# Design review: a nanobody against a Tenacibaculum thioredoxin-like protein

Target, a thioredoxin-like fold domain-containing protein from Tenacibaculum: MKRLLFLFLLLTSCGVFHPTKFNDLSLNEKLLNEKRESIKFSEALKEDKNQKKTLIHLYASYCPFSQKSIKDVAKLQSESDNFNYVSLSVDHSYHDWKRELKNIPIKGKHFYLSSKGKGAIGSFLNLKKVPRFLILDEEDEI

Starting nanobody, numbered sequentially along the chain: QVQLVETGGGLVQPGGSLRLSCTASGFTGSPFFMTWYRQAPGKQRELVAVIFNFDGSTNYTDSVRGRFTISRDNTKNMVYLQMNSLKPEDTAVYYCNVTGTESWGQGTQVTVSS

Predicted complex (target, then binder):
């Protein structure tokens, strides 16, 4: 057991071990919904029992790459029913996000990150730029 | 000008296998995801499989899950579809697509006939 664990740690010394689930700090980060109500990220991820994976999309509505990714995700969504969609904005303010939300054709859950990606979720993901994608399995694991 | 070229289709018996290839050229940047679609006669084009560039994760429509495998070659802008345990209902023209394009290739015909 110790030899196997030690060998596993050596294998990760050349690269970062990618976590299989969000940590507690990330799950407890509070987001704002369309009514400016505060909810925890863990609550935002809850789905009815539909047995689908979740596509998480981090974006900024002012970013040209994000704008393009929004169109691409909407096209994927319109042509299949394969995912639950959770879109997280790192826009400059809640009001900027809320104003632009009417122009975002992705259906599903939409939230604003008050931390602008510099909080627990951004730290966990090592978020450097947007757009960023993440896929969760049916148990909300990475 | 984005160009998509699909190859590898053909006639195969039920239970057989085919490997489809797609070459994408003429676009700038890295696509966020690459996809395979199919269109059977008289039906709408439907998503078959998706592969995400950022982590290599995949997803499949239910009718092909466990039988089809999407993969890609990062160095050549190529995407593949390995199709195993083929059934007559898999008969269709198969198309690849990448994020950022609204154009389609000619597709490649897959016919599964008993």
């Amino acid at each position: 057991m110790k030899r196997l664990l030690f060998l596993f740690l050596l294998l990760t010394s050349c690269g970062v071990f990618h976590p299989t689930k969000f940590n507690d700090l990330s799950l407890n980060e509070k987001l704002l919904n369309e009514k400016r109500e505060s909810i925890k990220f863990s609550e935002a991820l809850k789905e009815d029992k539909n047995q689908k994976k979740t596509l998480i999309h981090l974006y900024a509505s002012y970013c040209p790459f994000s704008q393009k990714s929004i169109k691409d995700v909407a096209k994927l969504q319109s042509e299949s029913d394969n995912f639950n969609y959770v879109s997280l904005s790192v826009d400059h303010s809640y009001h900027d996000w809320k104003r632009e939300l009417k122009n975002i054709p992705i259906k599903g859950k939409h939230f604003y990150l008050s931390s602008k990606g510099k909080g627990a979720i951004g730290s966990f993901l090592n978020l450097k730029k947007v757009p960023r994608f993440l896929i969760l399995d049916e148990e909300d694991e990475i | 000008q984005v160009q998509l070229v699909e190859t590898g289709g053909g006639l195969v018996q039920p239970g057989g296998s085919l490997r489809l290839s797609c070459t994408a050229s003429g676009f700038t940047g890295s696509p966020f995801f690459m996809t395979w679609y199919r269109q059977a006669p008289g039906k709408q084009r439907e998503l078959v499989a998706v592969i995400f560039n950022f982590d290599g994760s995949t997803n499949y429509t239910d009718s092909v899950r466990g039988r089809f495998t999407i993969s890609r070659d990062n160095t050549k802008n190529m995407v593949y579809l390995q199709m195993n345990s083929l059934k007559p209902e898999d008969t269709a023209v198969y198309y690849c697509n990448v994020t950022g394009t609204e154009s389609w290739g000619q597709g490649t015909q897959v016919t599964v006939s008993s």

All structures and outcomes here are computed rather than measured, with each effect judged by comparing predicted interfaces.

Round 1. The nanobody changes from F to L at position 32 in CDR1 and N to K at position 59 in CDR2. F32 rests against the target's S69, P131 and F133, while N59 touches its F83 and hydrogen-bonds to its N82 backbone. The pair ranks worse than the start. No reliable binding mode emerges, and either the lost ring or the new charge could be responsible.

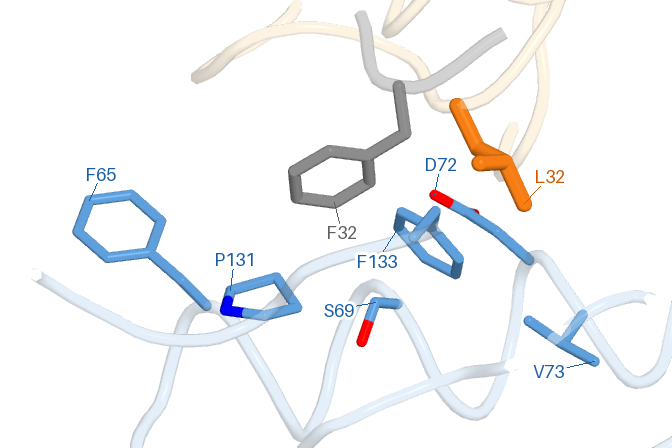
F to L at position 32 near the target's S69, P131 and F133, with the old side chain gray, the new one orange and target residues blue. Each close-up shows one of several predicted models, with close polar atoms joined by dashes; a bond that most other predictions lack is treated as absent in the text.

Round 2. The mutation is T to D at position 58, a CDR2 residue that only grazes the target's K53. Predicted affinity is higher, and this becomes the best design so far. D58 forms a salt bridge and a backbone hydrogen bond with K53, so charge pairing probably explains the gain. The binder's F32 also reaches the target's K68.

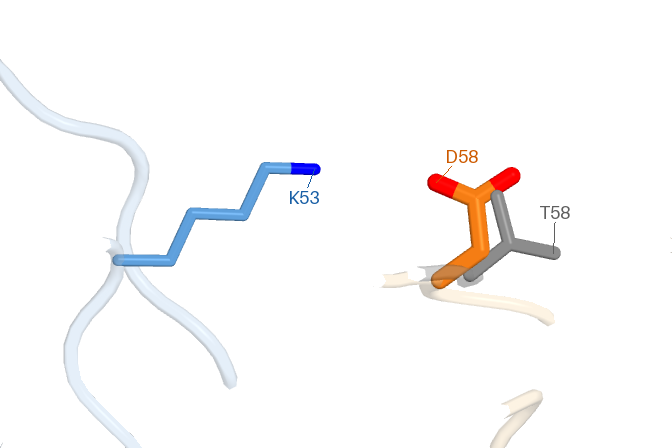
T to D at position 58, beside the target's K53.

Round 3. T to F at position 35 in CDR1 comes with G to D at position 100 in CDR3. T35 brushes the target's L76, and the G100 backbone hydrogen-bonds to its D72. The calculation disfavors the combination. F35 does lie against L76, but D100 puts a negative charge beside D72, and the binder's L47 and V50 lose contacts. Repulsion or crowding may be the cause.

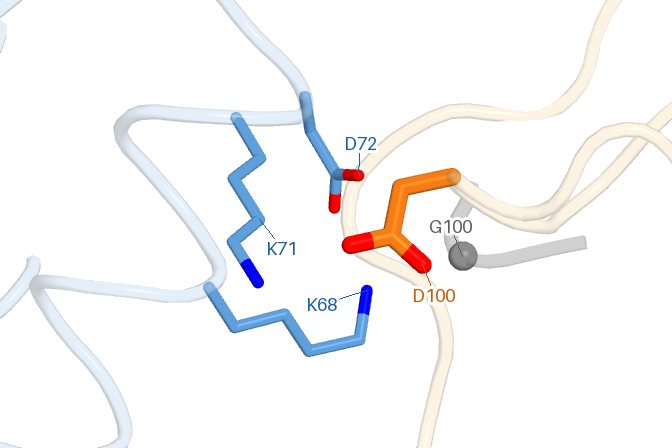
G to D at position 100, with the target's K68, K71 and D72.

Round 4. The light contact with the target's L76 is altered by a single mutation, T to S at position 35. This is predicted to diminish binding. S35 has no stable partner, and the binder's F52 loses the target's F133. Threonine's methyl group may help support neighboring side chains.

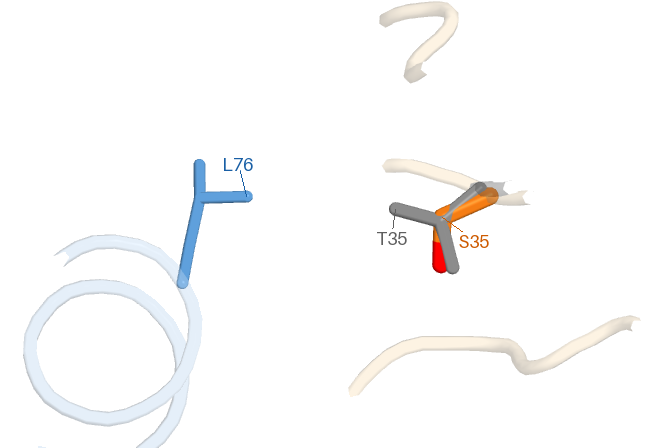
T to S at position 35, near the target's L76.

Round 5. The mutations are F to E at position 32 and F to M at position 52 in CDR2. F32 touches the target's K68, S69, P131 and F133, and F52 its L55, F83, F133 and I135. The pair is predicted to be tolerated, ranking about level with the best design so far, which stays. E32 retains P131 and F133, while M52 trades F83 for L134. Flexible methionine plausibly fits this hydrophobic patch, though one mutation could be offsetting the other.

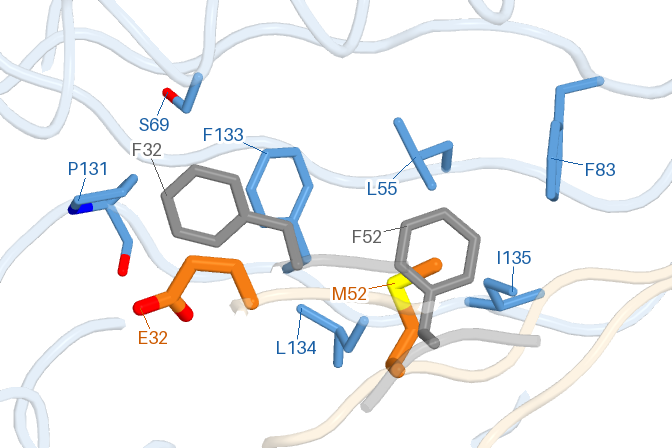
F to M at position 52 and F to E at position 32, with the target's L55, P131, F133 and I135.

Round 6. Next is F to R at position 52, replacing the ring that lies on the target's L55, F83, F133 and I135. Predicted affinity is far lower. The model cannot place the nanobody with confidence, probably because burying a charge among these nonpolar side chains is costly.

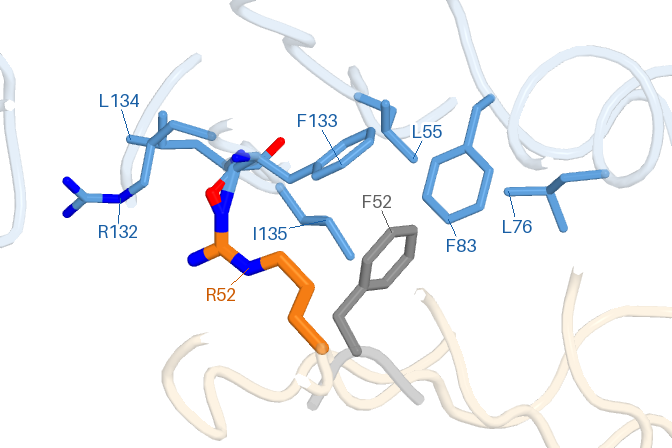
F to R at position 52, among the target's L55, F83, F133 and I135.

Round 7. CDR2 takes F to Y at position 54 and N to S at position 59. F54 leans on the target's R132, while N59 touches its K53 and F83 and hydrogen-bonds to its N82 backbone. The ranking is essentially unchanged, and neither mutation is kept. Y54 still meets R132, but S59 retains only F83, suggesting that the N82 hydrogen bond is dispensable here.

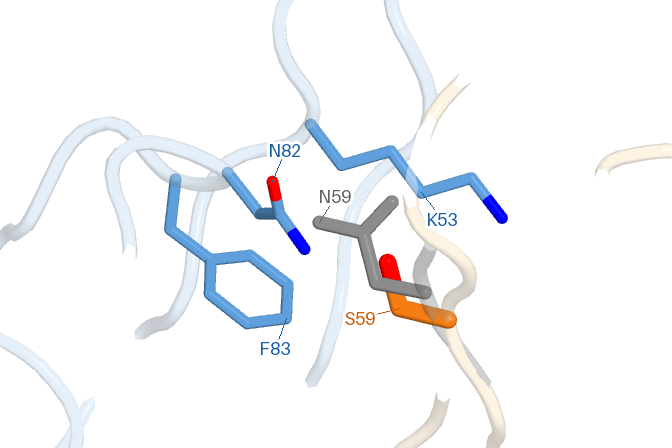
N to S at position 59, with the target's K53, N82 and F83.

Round 8. F to S at position 32 exchanges the ring that spans the target's K68, S69, P131 and F133. The mutation is predicted to be severely damaging. No dependable pose is found. Serine is probably too short to cover P131 and F133, which the longer glutamate still reached in round 5.

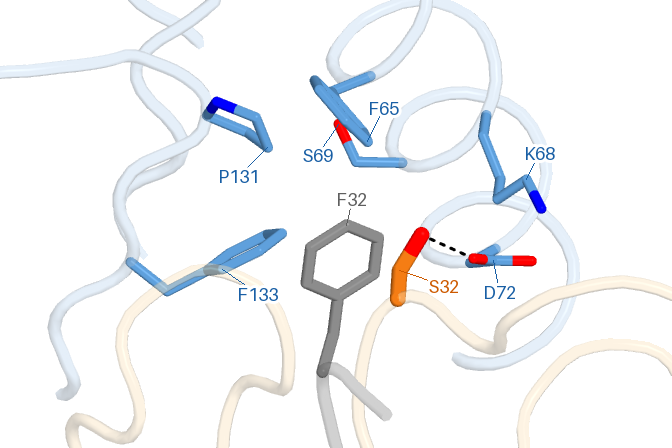
F to S at position 32, near the target's K68, S69, P131 and F133.

Round 9. The mutations are D to G at position 55 in CDR2 and T to G at position 99 in CDR3. D55 skims the target's L134, and T99 sits against its D72. The calculation favors the pair, and both are carried forward. G55 has no lasting contact, G99 only brushes D72, and the binder's G100 and T101 lose backbone hydrogen bonds. The contacts do not explain the gain, though either glycine might relieve loop strain.

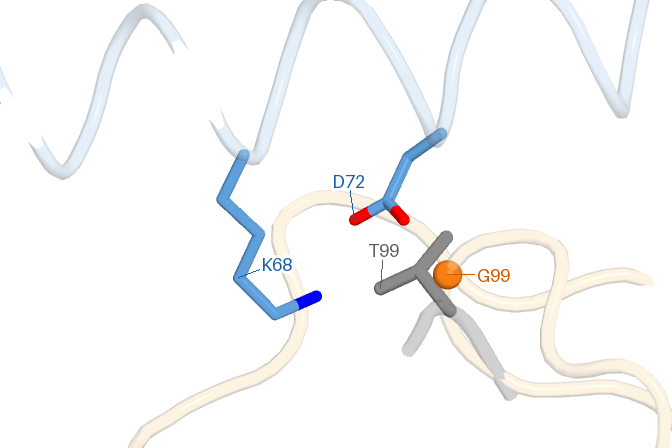
T to G at position 99, with the target's K68 and D72.

Round 10. G to K at position 99 adds a positive side chain where glycine just reaches the target's D72. The design ranks far worse. Although a salt bridge might seem possible, the predicted pose is unreliable. There may be too little room for a long side chain.

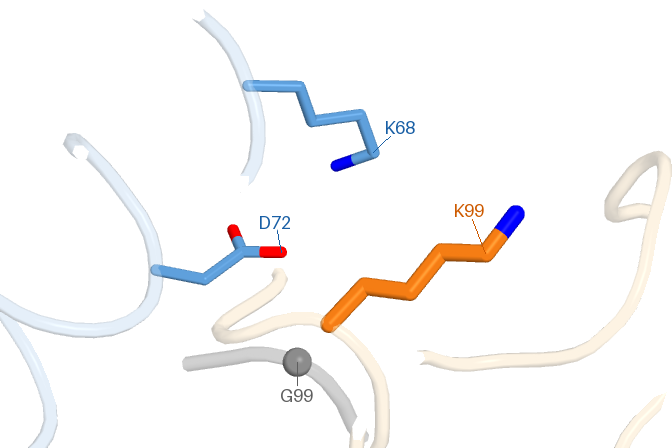
G to K at position 99, near the target's K68 and D72.

Round 11. The same glycine at the edge of the target's D72 takes the opposite charge, G to E at position 99. Predicted affinity is lower. The nanobody docks differently, with E99 against the target's L76 and near its similarly charged E79. Since both charges are disfavored, length may matter more than sign.

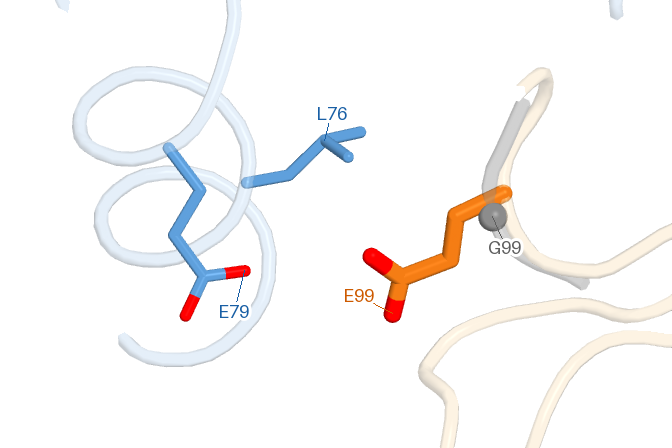
G to E at position 99, with the old binder laid onto the new pose and the target's L76 and E79 shown.

Round 12. F to L at position 52 accompanies E to F at position 102 in CDR3. F52 contacts the target's L55, F133 and I135, and E102 forms a salt bridge with its K75. Together they are predicted to diminish binding sharply. L52 gains L134 but loses L55, which methionine retained, and F102 touches K75 without pairing with its charge. Either loss could account for the drop.

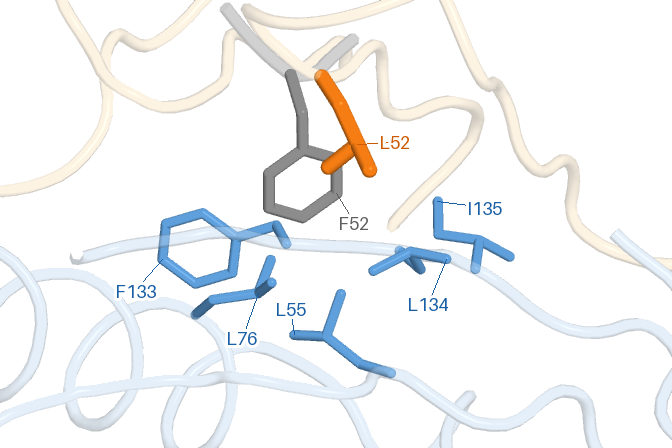
F to L at position 52, with the target's L55, F133, L134 and I135.

Round 13. The mutation is F to L at position 33, a CDR1 residue lying on the target's helix at D72 and L76. It is predicted to be advantageous and joins the best design so far. L33 keeps these contacts and adds V73. The binder's F32 and G100 backbones gain hydrogen bonds to D72, and its R45 pairs with the target's E79. The smaller side chain may let the helix settle closer.

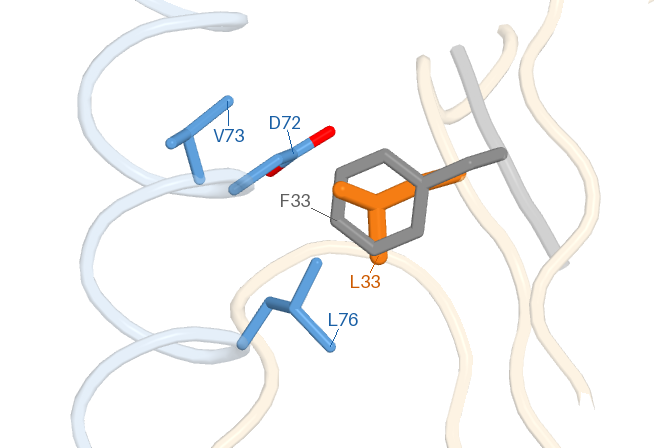
F to L at position 33, against the target's D72, V73 and L76.

Round 14. L to S at position 33 is combined with G to R at position 55. L33 covers the target's D72, V73 and L76, while G55 lightly touches its R132 and F133. The calculation strongly disfavors this design. Its placement is uncertain, so the reasons are tentative: serine offers little hydrophobic surface, and arginine may repel R132.

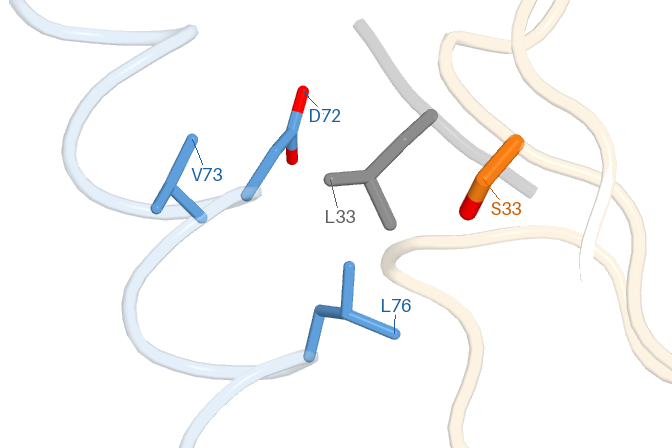
L to S at position 33, with the target's D72, V73 and L76.

Round 15. L to F at position 33 comes with S to G at position 57 in CDR2. L33 lies on the target's D72, V73 and L76, and S57 grazes its F133. The pair is predicted to boost binding, and both are kept. F33 holds the same contacts, while the binder's G56 gains a backbone-to-backbone hydrogen bond with the target's I135. This design differs from the lower-ranked round 9 design only by G57, which suggests that glycine helps the loop meet the target's strand.

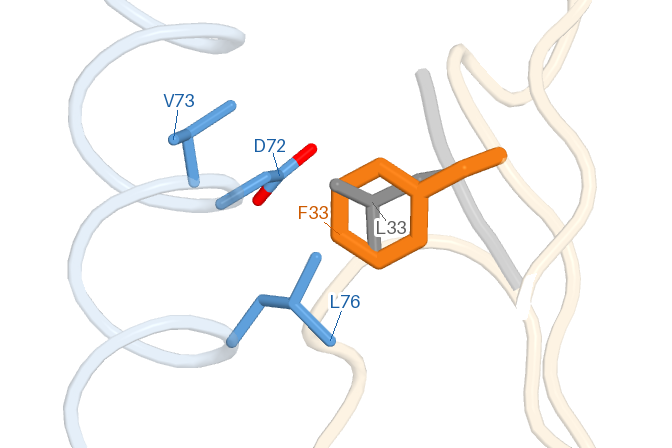
L to F at position 33, beside the target's D72, V73 and L76.

Round 16. F to R at position 32 replaces a ring now touching the target's F65, K68, S69, P131 and F133. Predicted affinity falls steeply. R32 keeps only P131 and F133. The tolerated glutamate of round 5 had those same contacts, so positive charge near K68 may be part of the problem.

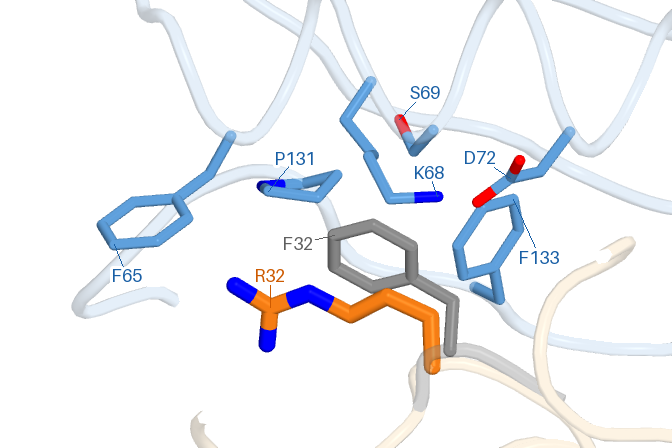
F to R at position 32, with the target's F65, K68, S69, P131 and F133.

Round 17. F to Y at position 52 adds a hydroxyl to the ring surrounded by the target's L55, L76, F83, F133 and I135. This is predicted to be highly damaging. The model finds no convincing pose, plausibly because the patch offers the hydroxyl neither space nor a hydrogen-bond partner.

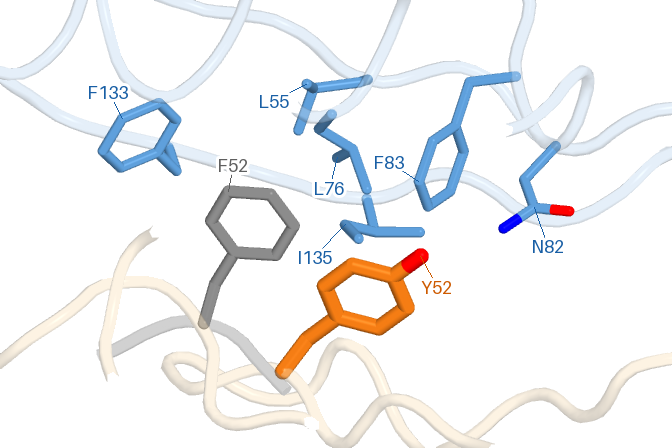
F to Y at position 52, among the target's L55, L76, F83, F133 and I135.

Round 18. The mutation is F to S at position 54, where the ring makes only glancing contact with the target's R132. It ranks worse. S54 touches R132 just as lightly, so the contacts leave the result unexplained.

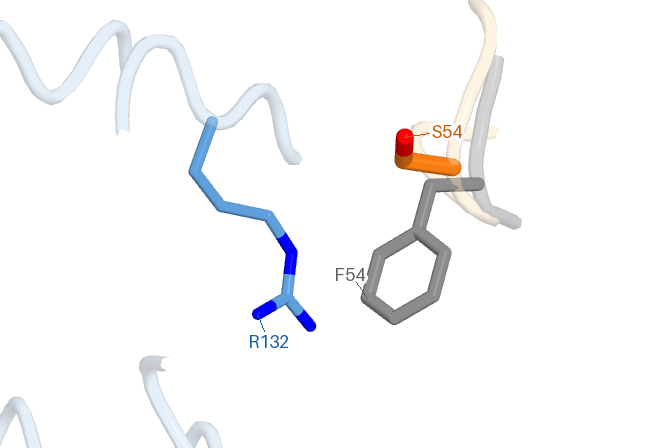
F to S at position 54, near the target's R132.

The best design overall comes from round 15. It carries G55, G57, D58 and G99, and ranks far better than the start, with a confidently predicted interface.

Final nanobody: QVQLVETGGGLVQPGGSLRLSCTASGFTGSPFFMTWYRQAPGKQRELVAVIFNFGGGDNYTDSVRGRFTISRDNTKNMVYLQMNSLKPEDTAVYYCNVGGTESWGQGTQVTVSS

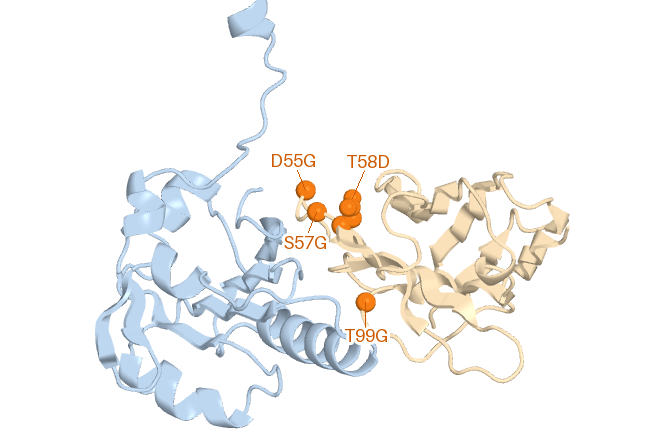
The final complex, with the target pale blue, the binder pale orange and side chains that differ from the start as orange spheres.

For this target, the predictions favor hydrophobic side chains at three central binder positions. F52 covers the target's L55, L76, F83, F133 and I135, and F32 spans its F65, K68, S69, P131 and F133. Position 33 takes phenylalanine or leucine against the helix at D72, V73 and L76. Methionine at 52 and glutamate at 32 are tolerated together but were not tested separately.

Around this center, the binder's Y37 hydrogen-bonds to the target's E79, L47 meets L76 and S80, V50 and N59 touch F83, and G56 pairs with the I135 backbone. The calculation favors aspartate at binder position 58 near the target's K53, glycine at 57, and glycines at 55 and 99 as a pair. It also supports keeping threonine at 35 and an aromatic ring at 54.

The predictions argue against arginine or tyrosine at 52, serine or arginine at 32, and long charged side chains at 99. Serine at 33, arginine at 55, aspartate at 100 and loss of E102 also warrant caution, though each appears only alongside another mutation.